Reshaping a helical minibinder for hydroxyacylglutathione hydrolase

The target, hydroxyacylglutathione hydrolase from Anaeromyxobacter dehalogenans: MIFDRRRYGKDNYTYLLAAGGDAALVDPGDPDAALALAAAHGVRPRWILHTHGHADHTGGTAAVARALGAQVLGHGGDAARYRPDVDLAGRAEVALGALALRVHPVPGHTPGSVLLEWEGRLLTGDTLFWAGCGNCRHGGDPARLAESFLGPIARLDGGLEVHPGHDYAAPNLAFALALEPDGAAARARLAEVEAAHAAGLEPAPSTLAGERAVNPFLRLDAPGVAAAVARAEPSAAAAGPARRFVALRALRDRA

The starting binder, 65 residues long: MTEEEYFKEQEEEIKEMEQEAEALKNGNGKGSKQTYKQYLKWLQNVKKNTKEIREEYEEEKRRKA

This is the structural model for those sequences.
């Protein structure tokens, strides 16, 4: 069983899943990085999976599909962005040979955003980051993102590893510590992330339980987070968790 | 999202990527570990993919007319 990643662009990740002679690439935004990742493991992926349809995650898909003869799978809410062969909408599970994945629709960053769950791991695209969440500037909807966080994401098992579409850990943790300066878990995680970057390595993934300890978008009721929302948008503070999420997202956009 | 709204959003996203490329060219690329040459190659792949998707959409639209 192989799970691996490769950084490309500024801070993007593409992923490789392999088991039993079957392999898939996830979000091959740079075709050179994706093909090199597969070659490093001596596998020929027959599938490409997308967490969502933004260009920095799909920019290599046509080239990789042609090179490998691979089928493209993604949620049809983003179909205009990259033309998947197989629509994941309405599919809670997908079997790709020996690869068995669960699909969690989480609209907000894009209409077709999903989490892909495989062997105790979540591939979270740009919905859930280490210590953060995606913005909605390019075809997104903050109210739908709030619903995805407060519903399906809130119900997921805390033991699942979080594998995001970008490494935004350092600036996200800085924002988290601005809201909760006494946050020991966030401070320890930031030190870990900074040490990895200084060593030329990629940060270790957090678990979802770990994210619930540091990520302000999973901590709306924590006193520092609630106070920051109340200062920034007093009407949202009185309105309930979905409105507080949206206000927090707006606060992060201004930070 | 309509296809036209998608293409508009895509142009904005590519414009942001071009701004990062310019920052990297001038030694101001925040957090990037890629050289300017590698980043440009990646950006051209993104642009090519976007153009191909738009051409396929326009061809399909002509067939429906």
């Amino acid at each position: 069983m192989i799970f691996d990643r490769r950084r490309y662009g500024k801070d993007n990740y593409t992923y490789l899943l392999a088991a039993g002679g079957d392999a898939a690439l996830v979000d091959p935004g740079d075709p050179d990085a994706a093909l090199a990742l597969a070659a490093a493991h001596g596998v020929r992926p027959r599938w490409i999976l997308h967490t969502h349809g933004h260009a920095d995650h799909t920019g290599g898909t046509a080239a990789v599909a042609r090179a490998l003869g691979a089928q493209v799978l993604g949620h049809g809410g983003d179909a205009a962005r990259y033309r998947p062969d197989v629509d994941l909408a309405g599919r809670a599970e997908v079997a790709l040979g020996a690869l068995a994945l669960r699909v969690h629709p989480v609209p907000g960053h894009t209409p077709g955003s999903v989490l892909l769950e495989w062997e105790g791991r979540l591939l979270t695209g740009d919905t859930l980051f280490w210590a953060g969440c995606g913005n909605c500037r390019h075809g997104g909807d903050p109210a739908r993102l709030a619903e995805s966080f407060l519903g399906p994401i809130a119900r997921l098992d805390g033991g699942l590893e979080v594998h995001p579409g970008h490494d935004y850990a350092a600036p996200n943790l800085a924002f988290a510590l601005a809201l909760e300066p006494d946050g020991a878990a966030a401070r320890a995680r930031l030190a870990e992330v900074e040490a990895a970057h200084a060593a030329g390595l990629e940060p270790a993934p957090s678990t979802l339980a770990g994210e619930r300890a540091v990520n302000p978008f999973l901590r709306l009721d924590a006193p520092g987070v609630a106070a920051a929302v109340a200062r920034a948008e007093p009407s949202a503070a009185a309105a309930g968790p979905a409105r507080r999420f949206v206000a927090l997202r707006a606060l992060r956009d201004r930070a | 999202m309509t296809e036209e709204e998608y293409f508009k959003e895509q142009e904005e996203e590519i414009k942001e990527m071009e701004q990062e490329a310019e920052a990297l060219k001038n030694g101001n690329g925040k957090g990037s570990k890629q050289t300017y040459k590698q980043y440009l190659k990646w950006l051209q792949n993104v642009k090519k993919n976007t153009k191909e998707i738009r051409e396929e959409y326009e061809e399909e639209k002509r067939r429906k007319a």

The binder lays two helices across the target. The first runs past target Arg81, His138, Ala55 and Lys10, while the second travels from target Gly9 over Ala55 and Gly59 to Arg83. All structures and binding effects here, however plausible, are computed rather than measured. Each step makes one or more swaps in the binder and is compared with the reference, the best design so far.

We begin with Val46→Phe, and predicted binding is far weaker than for the starting design. Binder Val46 rests against target Ala55 and probably has no room to grow into a ring. The variant finds no reliable placement, so its new contacts cannot be read.

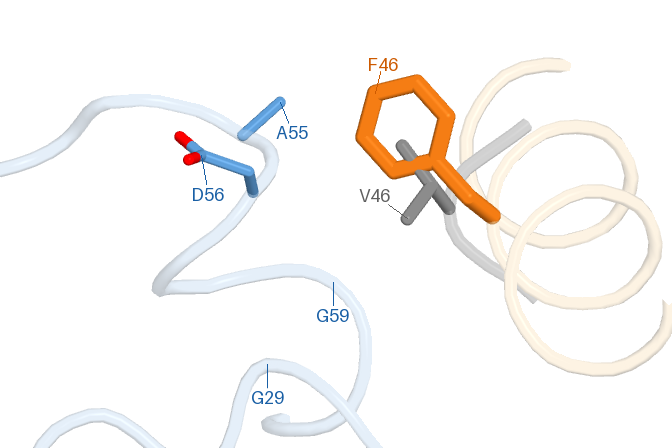
Val46→Phe near target Ala55, Asp56 and Gly59, with the old side chain gray, the new one orange and target residues blue. These views use one predicted model apiece and draw its polar contacts as dashes; the discussion ignores those that don't recur across predictions.

One would expect the next variant, Glu12→His + Asn45→Met + Val46→Trp, to bind far more weakly than the reference. Originally, binder Glu12 grazes target His138 and binder Asn45 lies on target Pro31, but again the modelled binding mode becomes uncertain. Bulk at binder position 46 is the likely culprit, given the phenylalanine result.

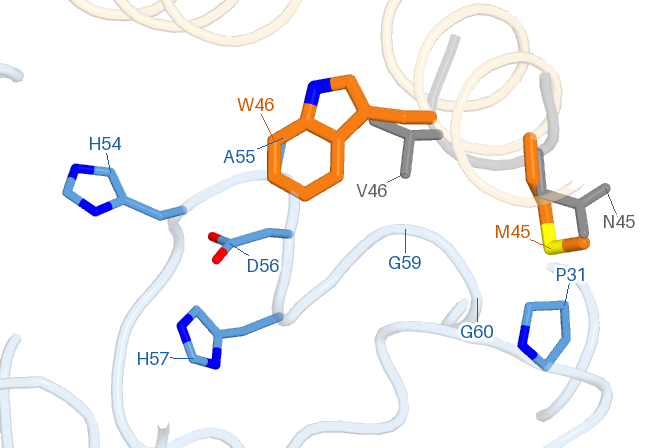
Val46→Trp and Asn45→Met, laid onto the earlier design's pose, near target Pro31, Ala55 and Gly59.

Glu12→Asp keeps predicted affinity at baseline. Either acid only brushes target His138, so shortening the side chain changes little, and the reference stands.

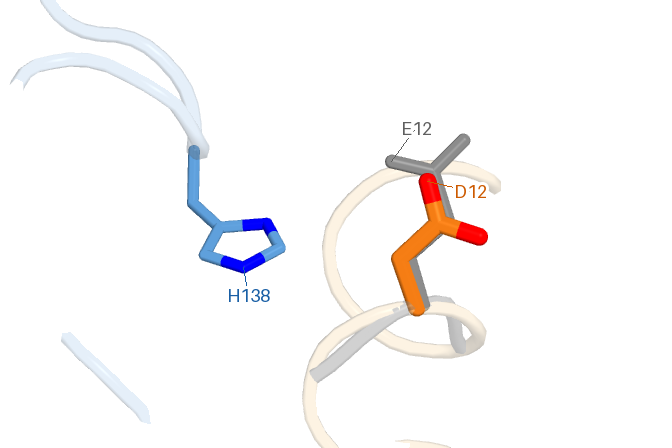
Glu12→Asp beside target His138.

Computed binding for Glu12→Gly + Glu16→Asp + Trp42→Phe is stronger, and this becomes the reference. Binder Gly12 remains marginal, while Asp16 keeps the hydrogen bond to target His138 and adds a salt bridge to target Arg137. Binder Phe42 still covers target Tyr8, Gly9 and Asp56, though it loses tryptophan's contact with Asp30 and hydrogen bond to the Gly29 backbone. Binder Tyr39 gains target Lys10 as binder residues 30, 32 and 34 let go. No single swap can take the credit.

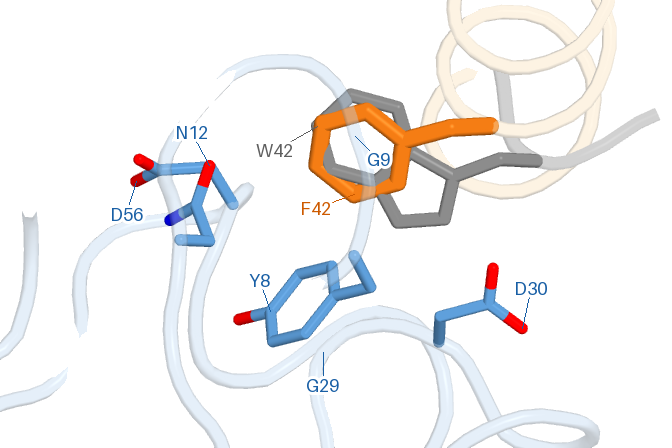
Trp42→Phe among target Tyr8, Gly9, Gly29, Asp30 and Asp56.

Phe42→His should, by prediction, bind about as tightly as the reference, and is not kept. The histidine covers much the same patch, trading contact with target Gly29 for a hydrogen bond to the target Asp56 backbone. This partly polar surface seems to accept either ring.

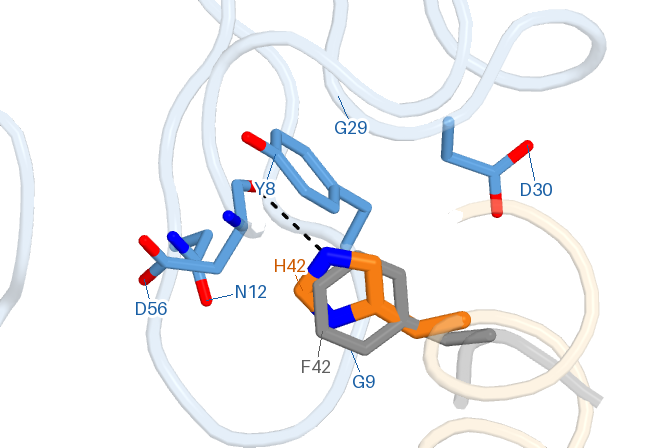
Phe42→His among target Tyr8, Gly9, Gly29 and Asp56.

Tyr6→Leu raises predicted affinity and is carried forward. The tyrosine lay on target Ala80 and Arg81 and hydrogen-bonded to the Gly77 backbone, whereas leucine keeps only Arg81. Binder Glu13 loses a salt bridge to that arginine, but binder Met1 now leans on it, and binder Tyr57 gains a hydrogen bond to the target Ala80 backbone and contact with target Arg83. Perhaps the smaller side chain lets the second helix settle in.

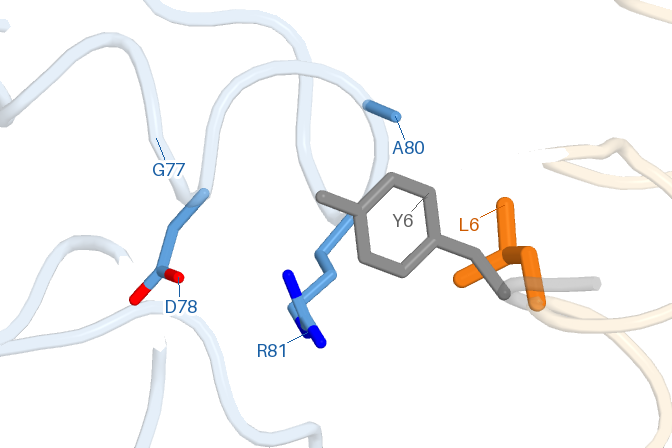
Tyr6→Leu near target Gly77, Ala80 and Arg81.

Modelled binding for Leu6→Ala + Asn45→His + Ile53→Leu is level with the reference, which stays. Binder Ala6 touches target Ala80 and Arg81. Binder His45, replacing a loosely engaged asparagine, meets target Pro31 and hydrogen-bonds to Asp32, and binder Leu53 sits more firmly than isoleucine, on target Tyr82 and Arg83. These extra contacts bring no net gain.

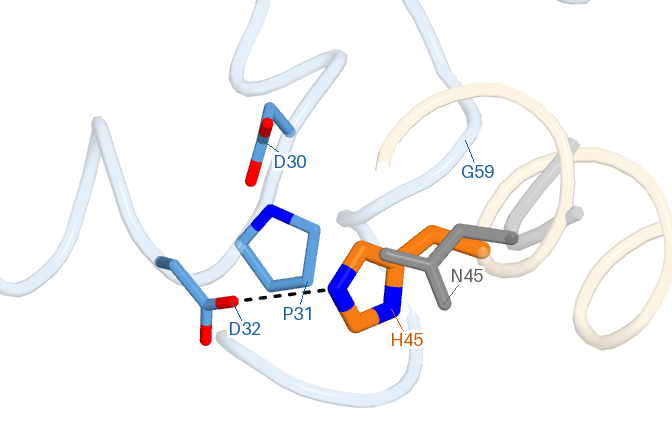
Asn45→His near target Asp30, Pro31, Asp32 and Gly59.

One would expect Leu6→His + Asn49→Asp + Tyr57→Ile to bind more weakly, so it is dropped. Binder His6 contacts target Ala80 instead of Arg81, and binder Ile57 loses both the tyrosine's hydrogen bond and its hold on target Arg83. Binder Asp49 stays on target Gly59, but brings a charge to a spot that may not suit one. Any of these could contribute.

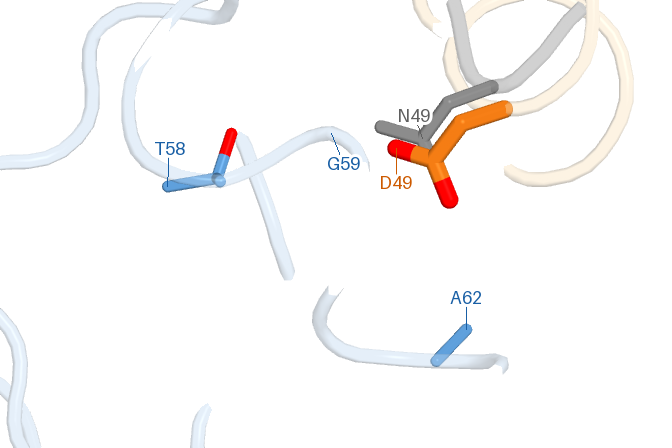
Asn49→Asp near target Thr58, Gly59 and Ala62.

Tyr39→Asn + Asn49→Ser + Ile53→Asp lowers predicted affinity sharply. Binder Asn39 retains target Gly9 and Lys10 and even adds a backbone hydrogen bond to the lysine. However, binder Ser49 hardly reaches target Gly59, Asp53 makes no lasting contact, and binder Tyr57 and Glu60 both release target Arg83. That end of the second helix appears to come loose.

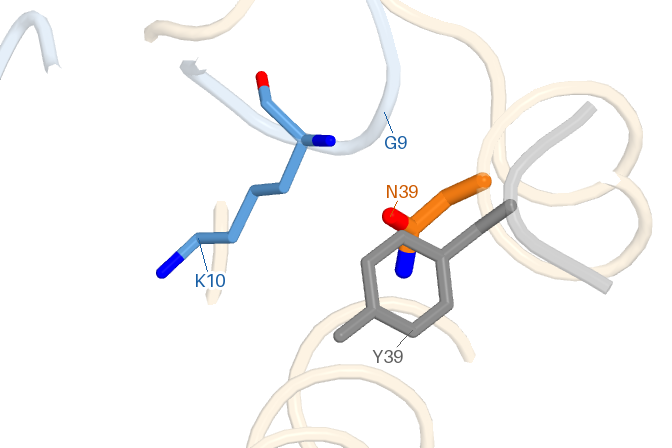
Tyr39→Asn beside target Gly9 and Lys10.

Computed binding for Gly12→Ser + Tyr39→Ile + Tyr57→Gln is also far below the reference. Binder Ser12 stays peripheral and Ile39 still meets target Gly9 and Lys10. Binder Gln57 preserves the hydrogen bond to target Ala80 but no longer lies against Arg83. The flat tyrosine rings may matter, although the contacts alone do not explain so large a fall.

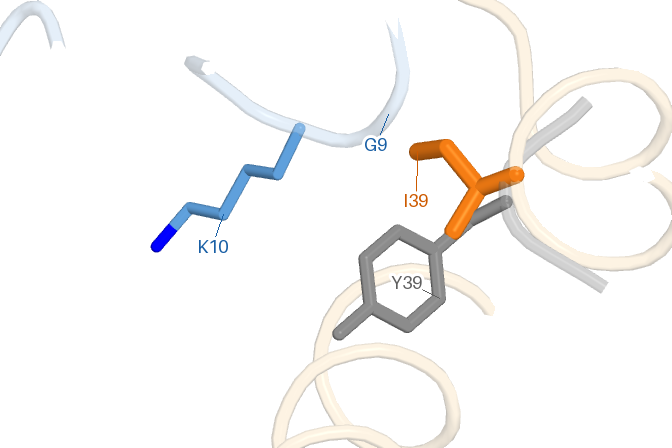
Tyr39→Ile beside target Gly9 and Lys10.

Glu60→Asp is expected to bind just as tightly as the reference. The shorter acid still forms the salt bridge to target Arg83, so length seems unimportant here. Glutamate stays.

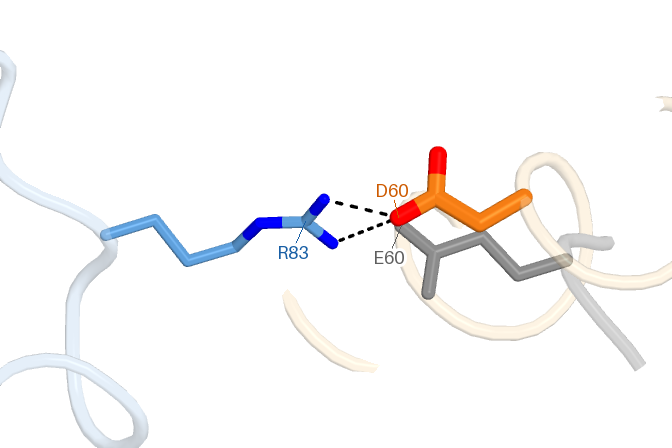
Glu60→Asp beside target Arg83.

Asn45→Asp + Glu56→Phe + Tyr57→Phe lowers predicted affinity and is set aside. Binder Asp45 puts a negative charge near target Asp30, which should repel it. Binder Phe56 lies on target Arg83 but cannot form the glutamate's salt bridge, and the bridge from binder Glu60 goes too. Without its hydroxyl, binder residue 57 loses the hydrogen bond to target Ala80, and it also leaves Arg83. The costs cannot be separated.

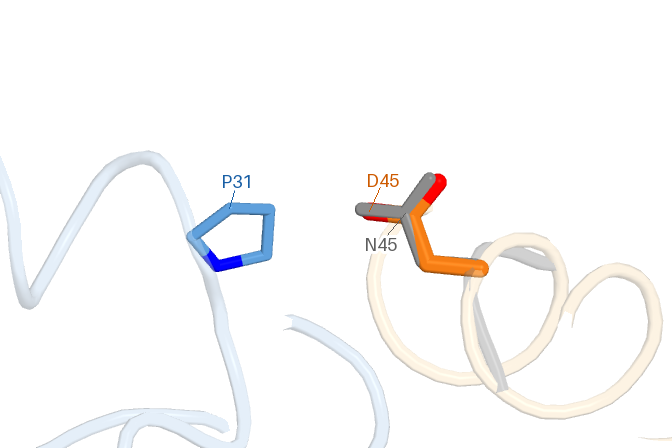
Asn45→Asp near target Pro31.

Modelled binding for Asp16→Glu is level with the reference, so aspartate remains. Glutamate makes the same salt bridge to target Arg137 and hydrogen bond to His138, with some added packing on the histidine. This suggests that shortening this residue did not by itself drive the earlier gain.

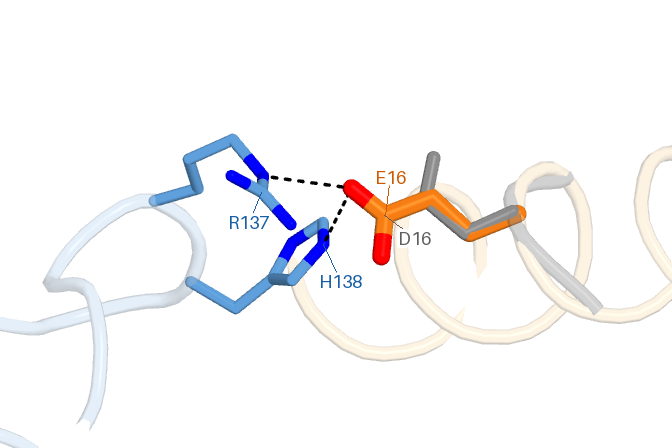
Asp16→Glu beside target Arg137 and His138.

One would expect Thr35→Leu + Gln38→Arg + Ile53→Leu to bind more tightly, and it becomes the reference. Binder Leu35 just reaches target Gly9 and Lys10, where threonine had no lasting contact, while position 38 remains unengaged. Binder Leu53 lies against target Arg81 and Arg83, whose long aliphatic stems can suit a hydrophobic partner, where isoleucine only grazed Arg81 and Tyr82. That is the clearest change, but Leu53 also appeared in a neutral combination, so its share is uncertain.

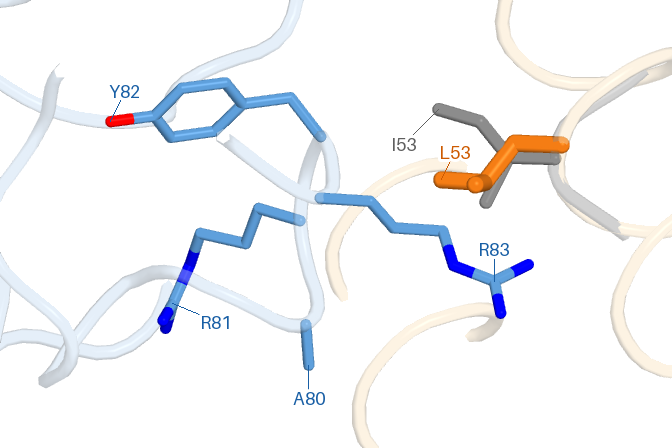
Ile53→Leu near target Ala80, Arg81, Tyr82 and Arg83.

Lys41→Tyr leaves predicted affinity at baseline and is not adopted. The salt bridge to target Asp32 gives way to a glancing contact, so that ion pair appears dispensable.

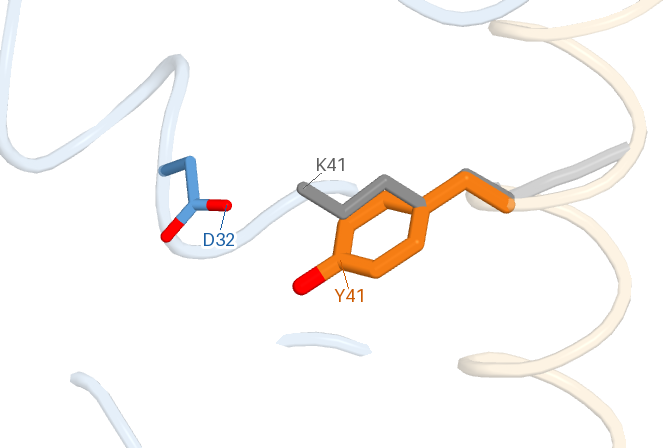
Lys41→Tyr beside target Asp32.

Computed binding for Glu56→Asp is likewise level, and the reference is unchanged. The shorter binder side chain loses its salt bridge and only skims target Arg83, perhaps at little cost because binder Glu60 still pairs with that arginine.

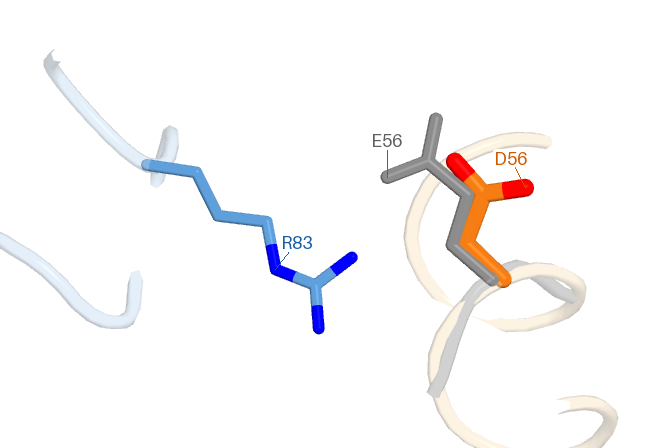
Glu56→Asp in the binder beside target Arg83.

The best design overall carries Tyr6→Leu + Glu12→Gly + Glu16→Asp + Thr35→Leu + Gln38→Arg + Trp42→Phe + Ile53→Leu. It has a confidently modelled interface and is predicted to bind far better than the start.

Its sequence: MTEEELFKEQEGEIKDMEQEAEALKNGNGKGSKQLYKRYLKFLQNVKKNTKELREEYEEEKRRKA

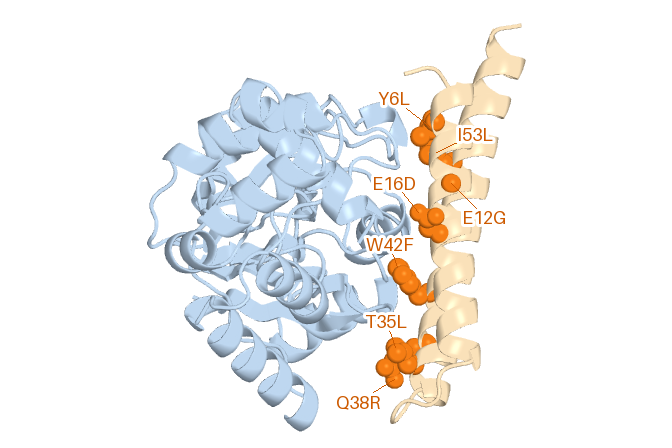
The whole final complex, with the target pale blue, the binder pale orange and side chains that differ from the start as orange spheres.

For this target, the predictions favor a close fit in the middle with hydrophobic and acidic partners for the surrounding arginines. Binder position 46 should stay compact, like valine, against target Ala55, and position 42 takes phenylalanine or histidine over target Tyr8, Gly9 and Asp56. Leucine at binder position 6 suits target Arg81, and the best design adds Leu53 against Arg81 and Arg83. Either acid serves at binder position 16, facing target Arg137 and His138, and at position 60, facing Arg83.

Binder Tyr39 and Tyr57 look worth keeping, since every variant replacing either fared worse, though always alongside other swaps. The same caveat applies to avoiding aspartate at binder positions 45, 49 and 53. The individual salt bridges from binder positions 41 and 56 seem optional, whereas a large aromatic at position 46 is the clearest thing to avoid.